Substitutions in a nanobody against a Terrabacter nucleoside deaminase

Target, the nucleoside deaminase: MTVKPSAGSDSDRDMLAVALDEARAGLAEGGIPIGGALFAADGTLLGRGRNRRVQEDDPSIHGETDAFRKAGRQRSYRGTTMVTTLSPCWYCSGLIRQFGISRLVIGESRTFTGGHDWLADDAGVEVVLLDDPDCVRMMTDFIAARPDLWNEDIGVD

Starting nanobody, numbered sequentially along the chain: QVQLQESGGGLVQAGGSLRLSCAASGRIALISALGWFRQAPGKEREFVAAIILANRRTKYVDSVKGRFTISRDNSKNTVYLEMNSLKPEDTAVYYCGAQRPNLDDEIYEDEFDYWGQGTQVTVSS

Modelled complex:
């Protein structure tokens, strides 16, 4: 079933703000403005990151994977929340499923829709889609300005 | 929105030890670090030590290095300040503070926005 937008909790919005700060930093660096963060069950920030395709010349570094690696080795990811400014692609969705990350908070899925419905339906991940207008606007403007770079990152010619 | 509860203060002889605790609750996503500041009578509040919650990196003011140790409980939003070799000049009200998240995940003494009520530490000679 398609996950529908919701207001989320105050904590969900606090988490998105961290990811959005990362996305904005990425944009200022000339990169793709997608940010992520991983939070422990008790709300502690474990790691934060951003898409670094341009900055590190490495297409495997998405907001989610960067936050995940920056969190360092965790004994368990059960109860954690991954927050991202944009719906996670299939391989980031696979990371979320593989490690049993319990919650996914998404800024928006209007400019790109990845694997979050699959995570909700098939993996039991609690998905919160905030449909944040700042996240939408930032990606919409980026795609209009740099369609070649965006298409490259999503494997589209 | 964030609540900070200190405990562990008291009276101790010079050369002695104390352990302070600070428990954080509420909107934990608003904070990235917990730390300790102190204020002696007639003086400005000064930074003592802090720890980043995610990675346990620490920062200390020079006057306490080697004597004070800050640490974090693995399963709680609680930090401890182990104070050894205490001196009369360490006498102050000790405040737990919490810092908001920042892009470089560092400790900035001027970004502590949330405060506890304080706990008195008195070191007698």
């Amino acid at each position: 079933m398609t996950v529908k937008p919701s207001a989320g909790s105050d904590s969900d919005r606090d988490m998105l703000a961290v990811a959005l700060d990362e996305a904005r930093a990425g944009l200022a660096e000339g990169g793709i403005p997608i940010g992520g963060a991983l939070f422990a069950a008790d709300g502690t920030l474990l790691g934060r990151g951003r898409n670094r395709r341009v900055q590190e010349d490495d297409p495997s570094i998405h907001g989610e994977t960067d936050a995940f690696r920056k969190a360092g080795r965790q004994r368990s990811y059960r109860g954690t929340t991954m927050v991202t400014t944009l719906s996670p692609c299939w391989y980031c969705s696979g990371l979320i499923r593989q490690f049993g990350i319990s919650r996914l908070v998404i800024g928006e899925s209007r400019t790109f829709t990845g694997g979050h419905d699959w995570l909700a339906d098939d993996a039991g991940v609690e998905v919160v889609l905030l449909d944040d207008p700042d996240c939408v606007r930032m990606m919409t403007d980026f795609i209009a300005a740099r369609p070649d770079l965006w298409n490259e990152d999503i494997g589209v010619d | 929105q964030v609540q900070l509860q200190e405990s562990g203060g008291g009276l101790v002889q010079a050369g002695g030890s104390l352990r302070l605790s600070c428990a954080a609750s509420g909107r934990i996503a608003l904070i990235s670090a917990l730390g300790w500041f102190r204020q002696a009578p007639g003086k400005e509040r000064e930074f003592v030590a802090a720890i980043i919650l995610a990675n346990r990196r620490t920062k200390y003011v020079d006057s306490v290095k080697g004597r004070f140790t800050i640490s974090r409980d693995n399963s709680k939003n609680t930090v401890y300040l182990e104070m050894n070799s205490l001196k009369p000049e360490d006498t102050a009200v000790y405040y737990c503070g919490a810092q908001r998240p920042n892009l470089d995940d560092e400790i900035y003494e001027d970004e502590f926005d949330y405060w506890g009520q304080g706990t008195q530490v008195t070191v007698s000679s």

All structures and binding effects here are predictions from computer models, not measurements.

1. The first mutant carries Ala54→Asp in the binder's CDR2. The starting design, our first incumbent, has no reliable pose, so Ala54 has no assignable contacts. If this substitution is engineered into the binder, the target is predicted to find it a looser partner. The mutant's pose is also uncertain, leaving the loss unexplained.

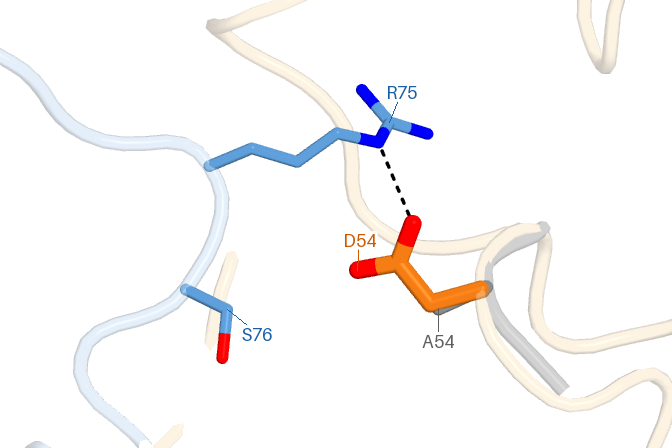
Ala54→Asp near target Arg75 and Ser76, with the old binder laid onto the new pose (old side chain gray, new one orange, target residues blue). Each close-up shows one of several predicted models, with close polar atoms joined by dashes; the discussion ignores those that don't recur across predictions.

2. Arg27→Ser in CDR1 is paired with Ala54→Leu, again without known starting contacts. Put simply, the pair is expected to make the binder stick less tightly. No dependable pose emerges, and the two effects cannot be separated.

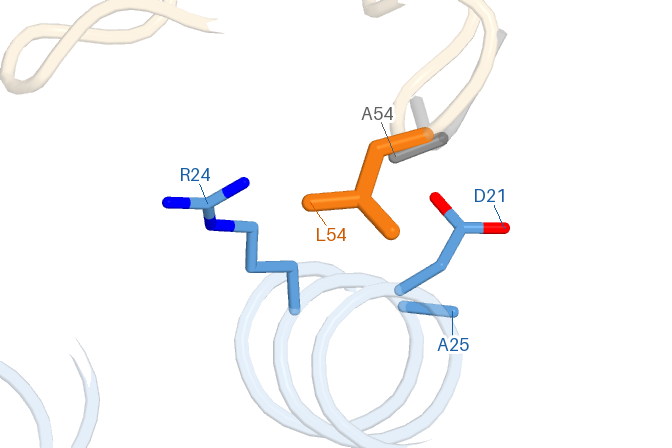
Ala54→Leu near target Asp21, Arg24 and Ala25, with the old binder laid onto the new pose.

3. Arg56→Asp reverses a charge in CDR2. Against the incumbent, it likely wins on predicted binding, and it is carried forward. The model now settles on a pose, but Asp56 makes no lasting contact with the target, so contacts do not explain the gain.

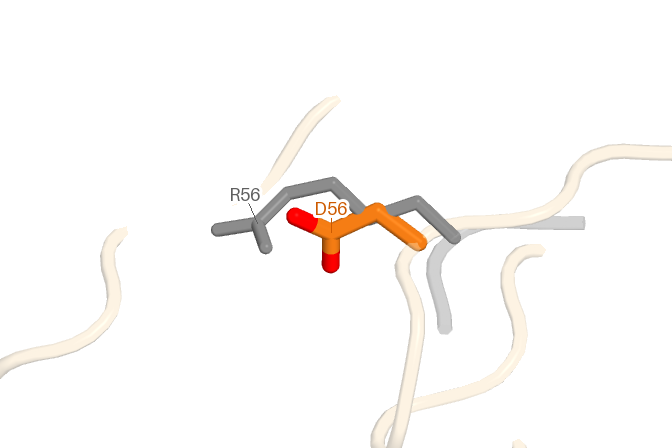
Arg56→Asp, with no target residue near enough to draw.

4. Leu103→Ile alters a CDR3 residue that rests against Glu22 and Ala25 on a target helix. With this substitution, the target is predicted to find the binder a far looser partner. The pose becomes uncertain. Isoleucine is as hydrophobic as leucine but branches nearer the backbone, which suggests that shape matters here.

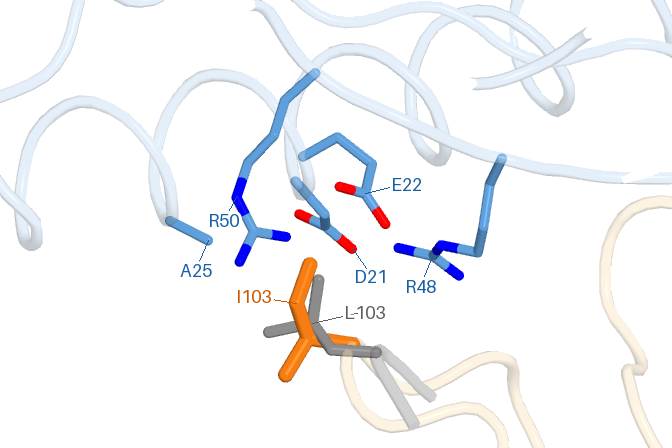
Leu103→Ile beside target Asp21, Glu22 and Ala25.

5. Ala54→Gly removes a methyl group that lies against target Leu46. Put simply, it makes the binder stick far more tightly in the model, and this mutant becomes the incumbent. Gly54 only grazes target Thr44, Leu45 and Leu46, while binder Ala29 gains a backbone-to-backbone hydrogen bond with target Gly43. Glycine's small size or flexibility may let the binder settle better against this loop.

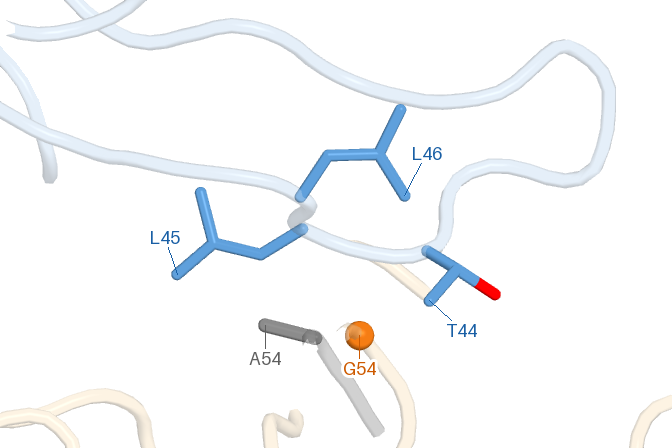
Ala54→Gly beside target Thr44, Leu45 and Leu46.

6. Leu53→Val and Leu103→Ala shorten two binder leucines. The first brushes target Thr44, and the second now lies across target Asp21, Glu22 and Ala25. Against the incumbent, the pair likely loses heavily on predicted binding. No reliable pose remains. Lost packing on the helix is a plausible cause, but either substitution could be responsible.

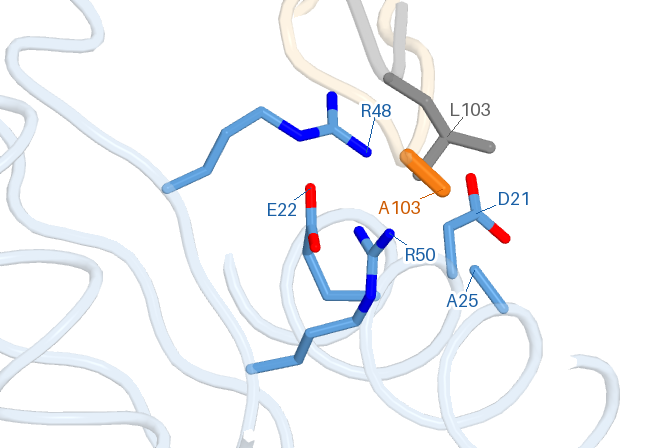
Leu103→Ala beside target Asp21, Glu22 and Ala25.

7. Leu103→Tyr puts an aromatic ring in place of the leucine on that same helical patch. If it is introduced, the target is expected to find the binder a much looser partner. The model cannot place the mutant with confidence. A long, flat ring probably suits this surface less well than leucine's compact fork.

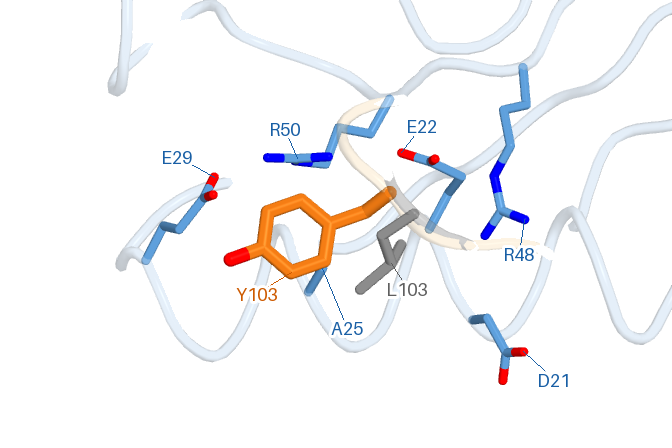
Leu103→Tyr near target Asp21, Glu22, Ala25 and Glu29.

8. Leu30→Phe changes a CDR1 residue lying against target Asp14, while Leu103→Met changes the contact with target Asp21, Glu22 and Ala25. In short, the pair is predicted to make the binder stick far less tightly. The pose is again unresolved. Both replacements are hydrophobic, so altered shape may be the cause, though neither can be singled out.

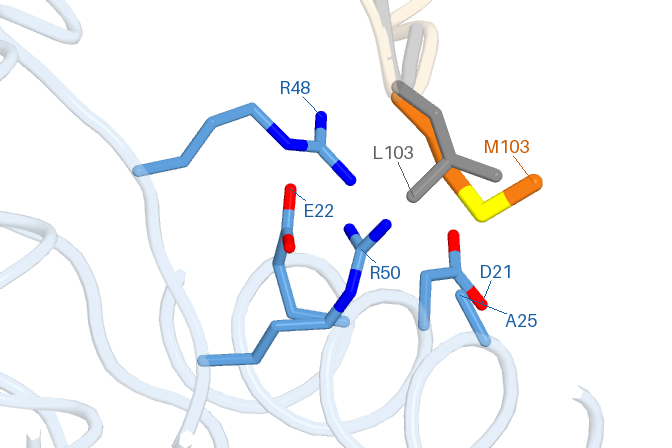
Leu103→Met near target Asp21, Glu22 and Ala25, with the mutant laid onto the earlier pose.

9. Ala29→Gly trims a CDR1 residue that touches target Phe39 and hydrogen-bonds through its backbone to target Gly43. Against the incumbent, it likely loses by a wide margin in computed binding. The mutant has no dependable pose. Glycine could still make the backbone bond, so the missing methyl group or a floppier loop is the likelier cause.

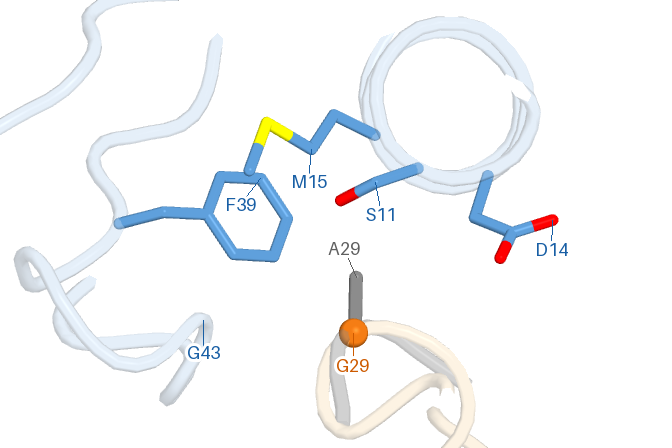
Ala29→Gly near target Met15, Phe39 and Gly43, with the mutant laid onto the earlier pose.

10. Arg27→Ala replaces a binder side chain that lies along target Asp10 and forms a salt bridge with target Asp14. With alanine here, the target is predicted to find the binder a far looser partner. The pose becomes unreliable, probably because alanine has neither the reach nor the charge to engage this acidic helix.

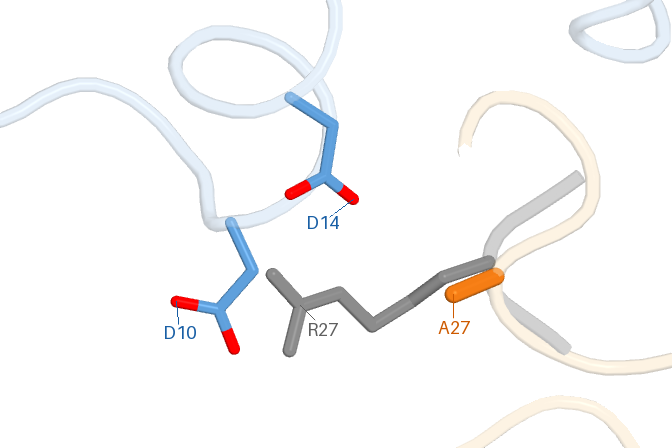
Arg27→Ala near target Asp10 and Asp14, with the mutant laid onto the earlier pose.

11. Leu30→Arg is combined with Asp56→Arg, which restores the starting residue. Binder Leu30 rests on target Asp14, whereas Asp56 has no stable contact. Put simply, the pair makes the modelled binder stick more tightly, and both substitutions enter the incumbent. Arg30 keeps the packing and adds a salt bridge to Asp14, while Arg56 has no steady partner. The binder's framework Arg72 gains a salt bridge with target Asp42 and a hydrogen bond to Thr44, and the Ala29 backbone bond disappears. Charge pairing at position 30 is an attractive explanation, but no mutant isolates it.

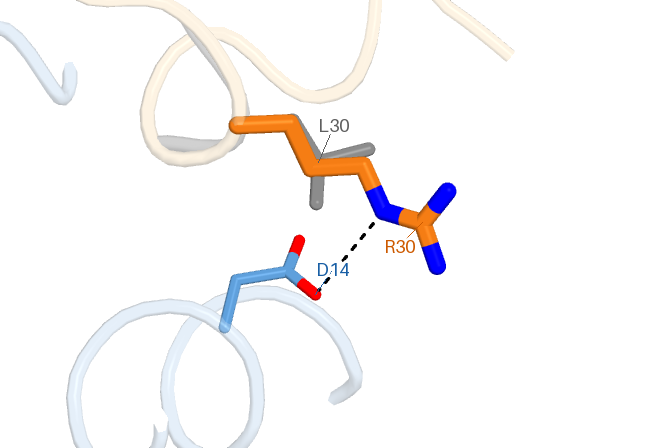
Leu30→Arg beside target Asp14.

12. Ile28→Ser and Ala29→Trp change neighbouring CDR1 residues that touch target Gly43 and Phe39, respectively. Against the incumbent, the pair likely loses badly on predicted binding. No trustworthy pose is found. Serine may give up useful packing, or tryptophan may overfill the space that alanine occupies.

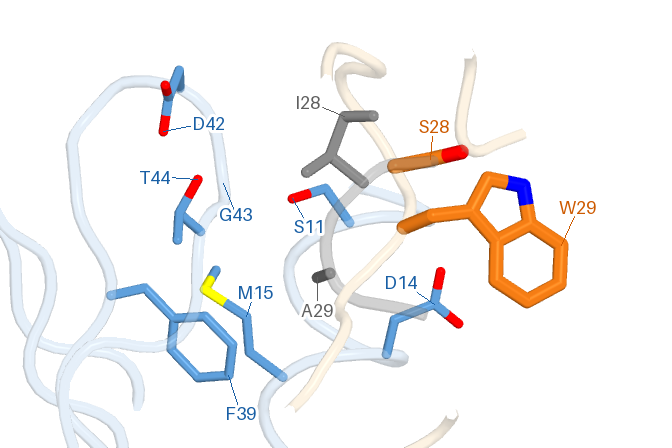
Ile28→Ser and Ala29→Trp near target Phe39, Asp42, Gly43 and Thr44.

13. Leu53→Ile reshapes the CDR2 side chain that just reaches target Thr44. If it is engineered into the binder, the target is expected to find it a much looser partner. Yet Ile53 sits more fully against Thr44, and binder Ala29 regains its backbone bond to target Gly43. These contacts do not explain the loss, though branching near the backbone might strain CDR2.

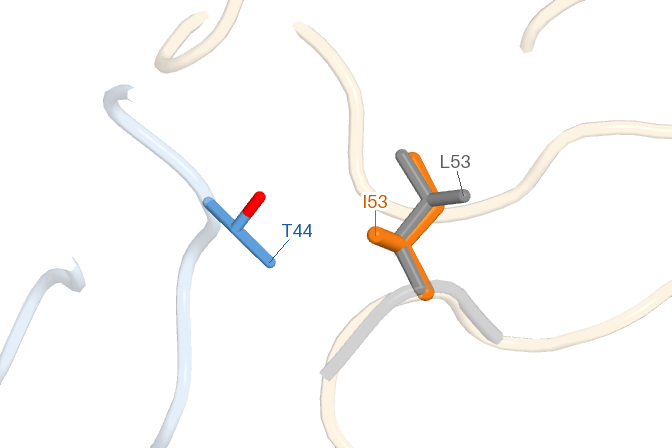
Leu53→Ile beside target Thr44.

14. Gly54→Asn adds a polar side chain where the binder skims target Thr44, Leu45 and Leu46. In plain terms, it is predicted to make the binder stick far less tightly. Asn54 lies against Leu46 and hydrogen-bonds to its backbone, but binder Arg30 loses its salt bridge with target Asp14. Accommodating a side chain here may shift the binder, so that a local gain costs a contact elsewhere.

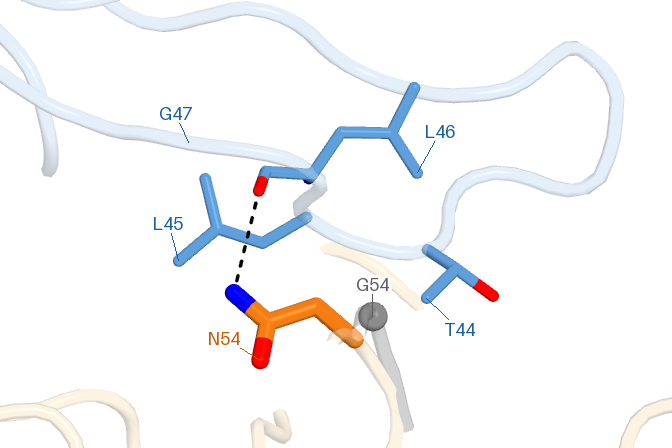
Gly54→Asn beside target Thr44, Leu45, Leu46 and Gly47.

15. Pro101→Arg replaces a CDR3 residue nestled against target Val18 and Leu45. Against the incumbent, it likely loses heavily on computed binding. Arg101 retains Leu45, gives up Val18 and brings its positive charge close to target Arg48. Binder Leu103 slips from Glu22 and Ala25 to Asp21, and binder Asn77 meets target Asp42. Repulsion and the loss of proline's rigidity probably dislodge CDR3.

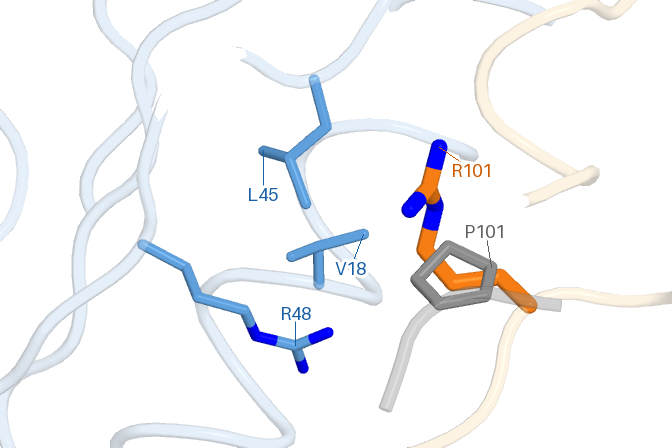
Pro101→Arg beside target Val18, Leu45 and Arg48.

16. Ile28→Lys and Leu103→Met alter the binder's contacts with target Gly43 and with Glu22 and Ala25, respectively. With both in place, the target is predicted to find the binder a far looser partner. The pose is uncertain. Met103 also appears in unfavourable mutant 8, which casts suspicion on it, but it is never tested alone.

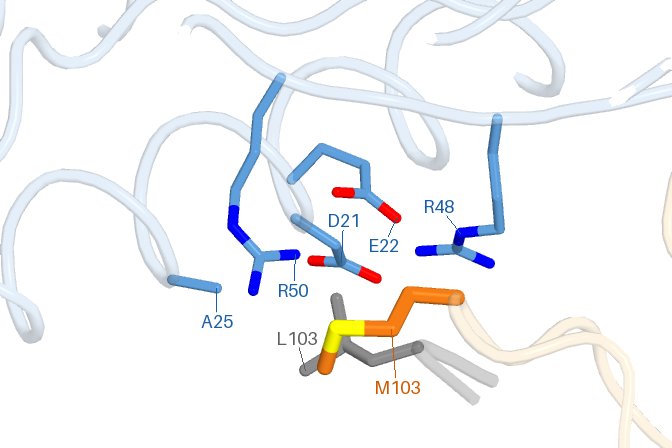
Leu103→Met near target Asp21, Glu22 and Ala25, with the mutant laid onto the earlier pose.

17. Leu103→Tyr returns, now in an incumbent with arginines at positions 30 and 56, where Leu103 covers target Glu22 and Ala25. Put simply, it is expected to make the binder stick much less tightly. This time a pose is available: Tyr103 touches Asp21 and Ala25 but leaves Glu22. As in mutant 7, the ring seems a poorer match for the helix.

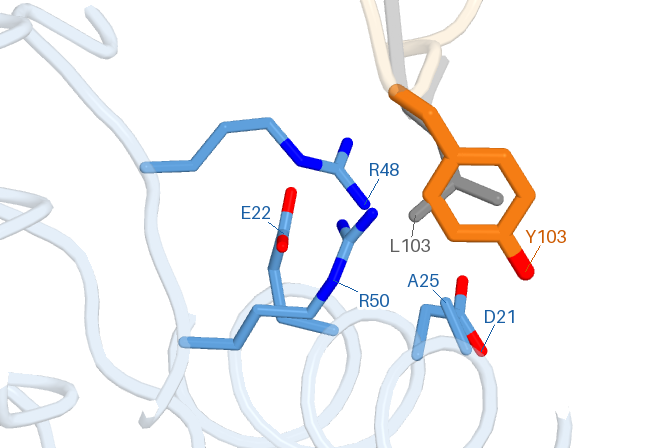
Leu103→Tyr beside target Asp21, Glu22 and Ala25.

The best design is mutant 11, which differs from the start only by Leu30→Arg and Ala54→Gly. Its interface is modelled with confidence, and its predicted binding is far better than the starting design's.

Final nanobody: QVQLQESGGGLVQAGGSLRLSCAASGRIARISALGWFRQAPGKEREFVAAIILGNRRTKYVDSVKGRFTISRDNSKNTVYLEMNSLKPEDTAVYYCGAQRPNLDDEIYEDEFDYWGQGTQVTVSS

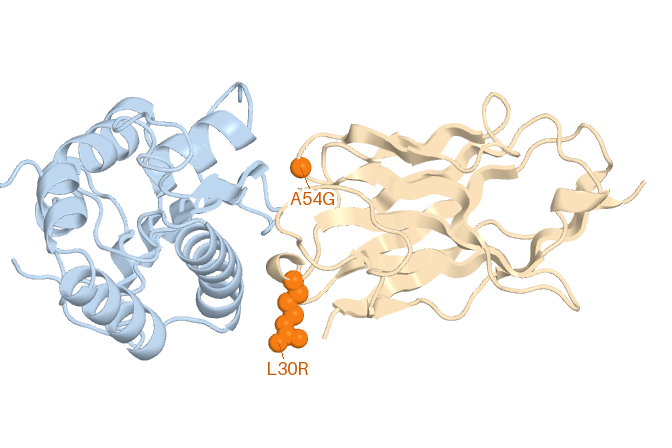
The whole final complex, with the target pale blue, the binder pale orange and side chains that differ from the start as orange spheres.

For this target, the predictions favor positive charge facing the acidic residues. Binder Arg27 and Arg30 pair with target Asp14, and Arg72 with Asp42, although only Arg27 is tested alone. Between the CDR1 arginines, binder Ile28 rests on target Gly43, and Ala29 offers Phe39 a small hydrophobic group. CDR2 fares best with leucine at 53 and glycine at 54, beside the target's Thr44 to Leu46 stretch. In CDR3, the models favor rigid, nonpolar Pro101 against target Val18 and Leu45, and Leu103 against Glu22 and Ala25, with the backbone of the unvaried Asn102 hydrogen-bonding to target Arg48.

The predictions argue against positive charge at binder position 101 near target Arg48, a side chain at 54, and removal of the side chains at 27 or 29. They also disfavor reshaping Leu53 or Leu103, where even isoleucine brings a large predicted loss.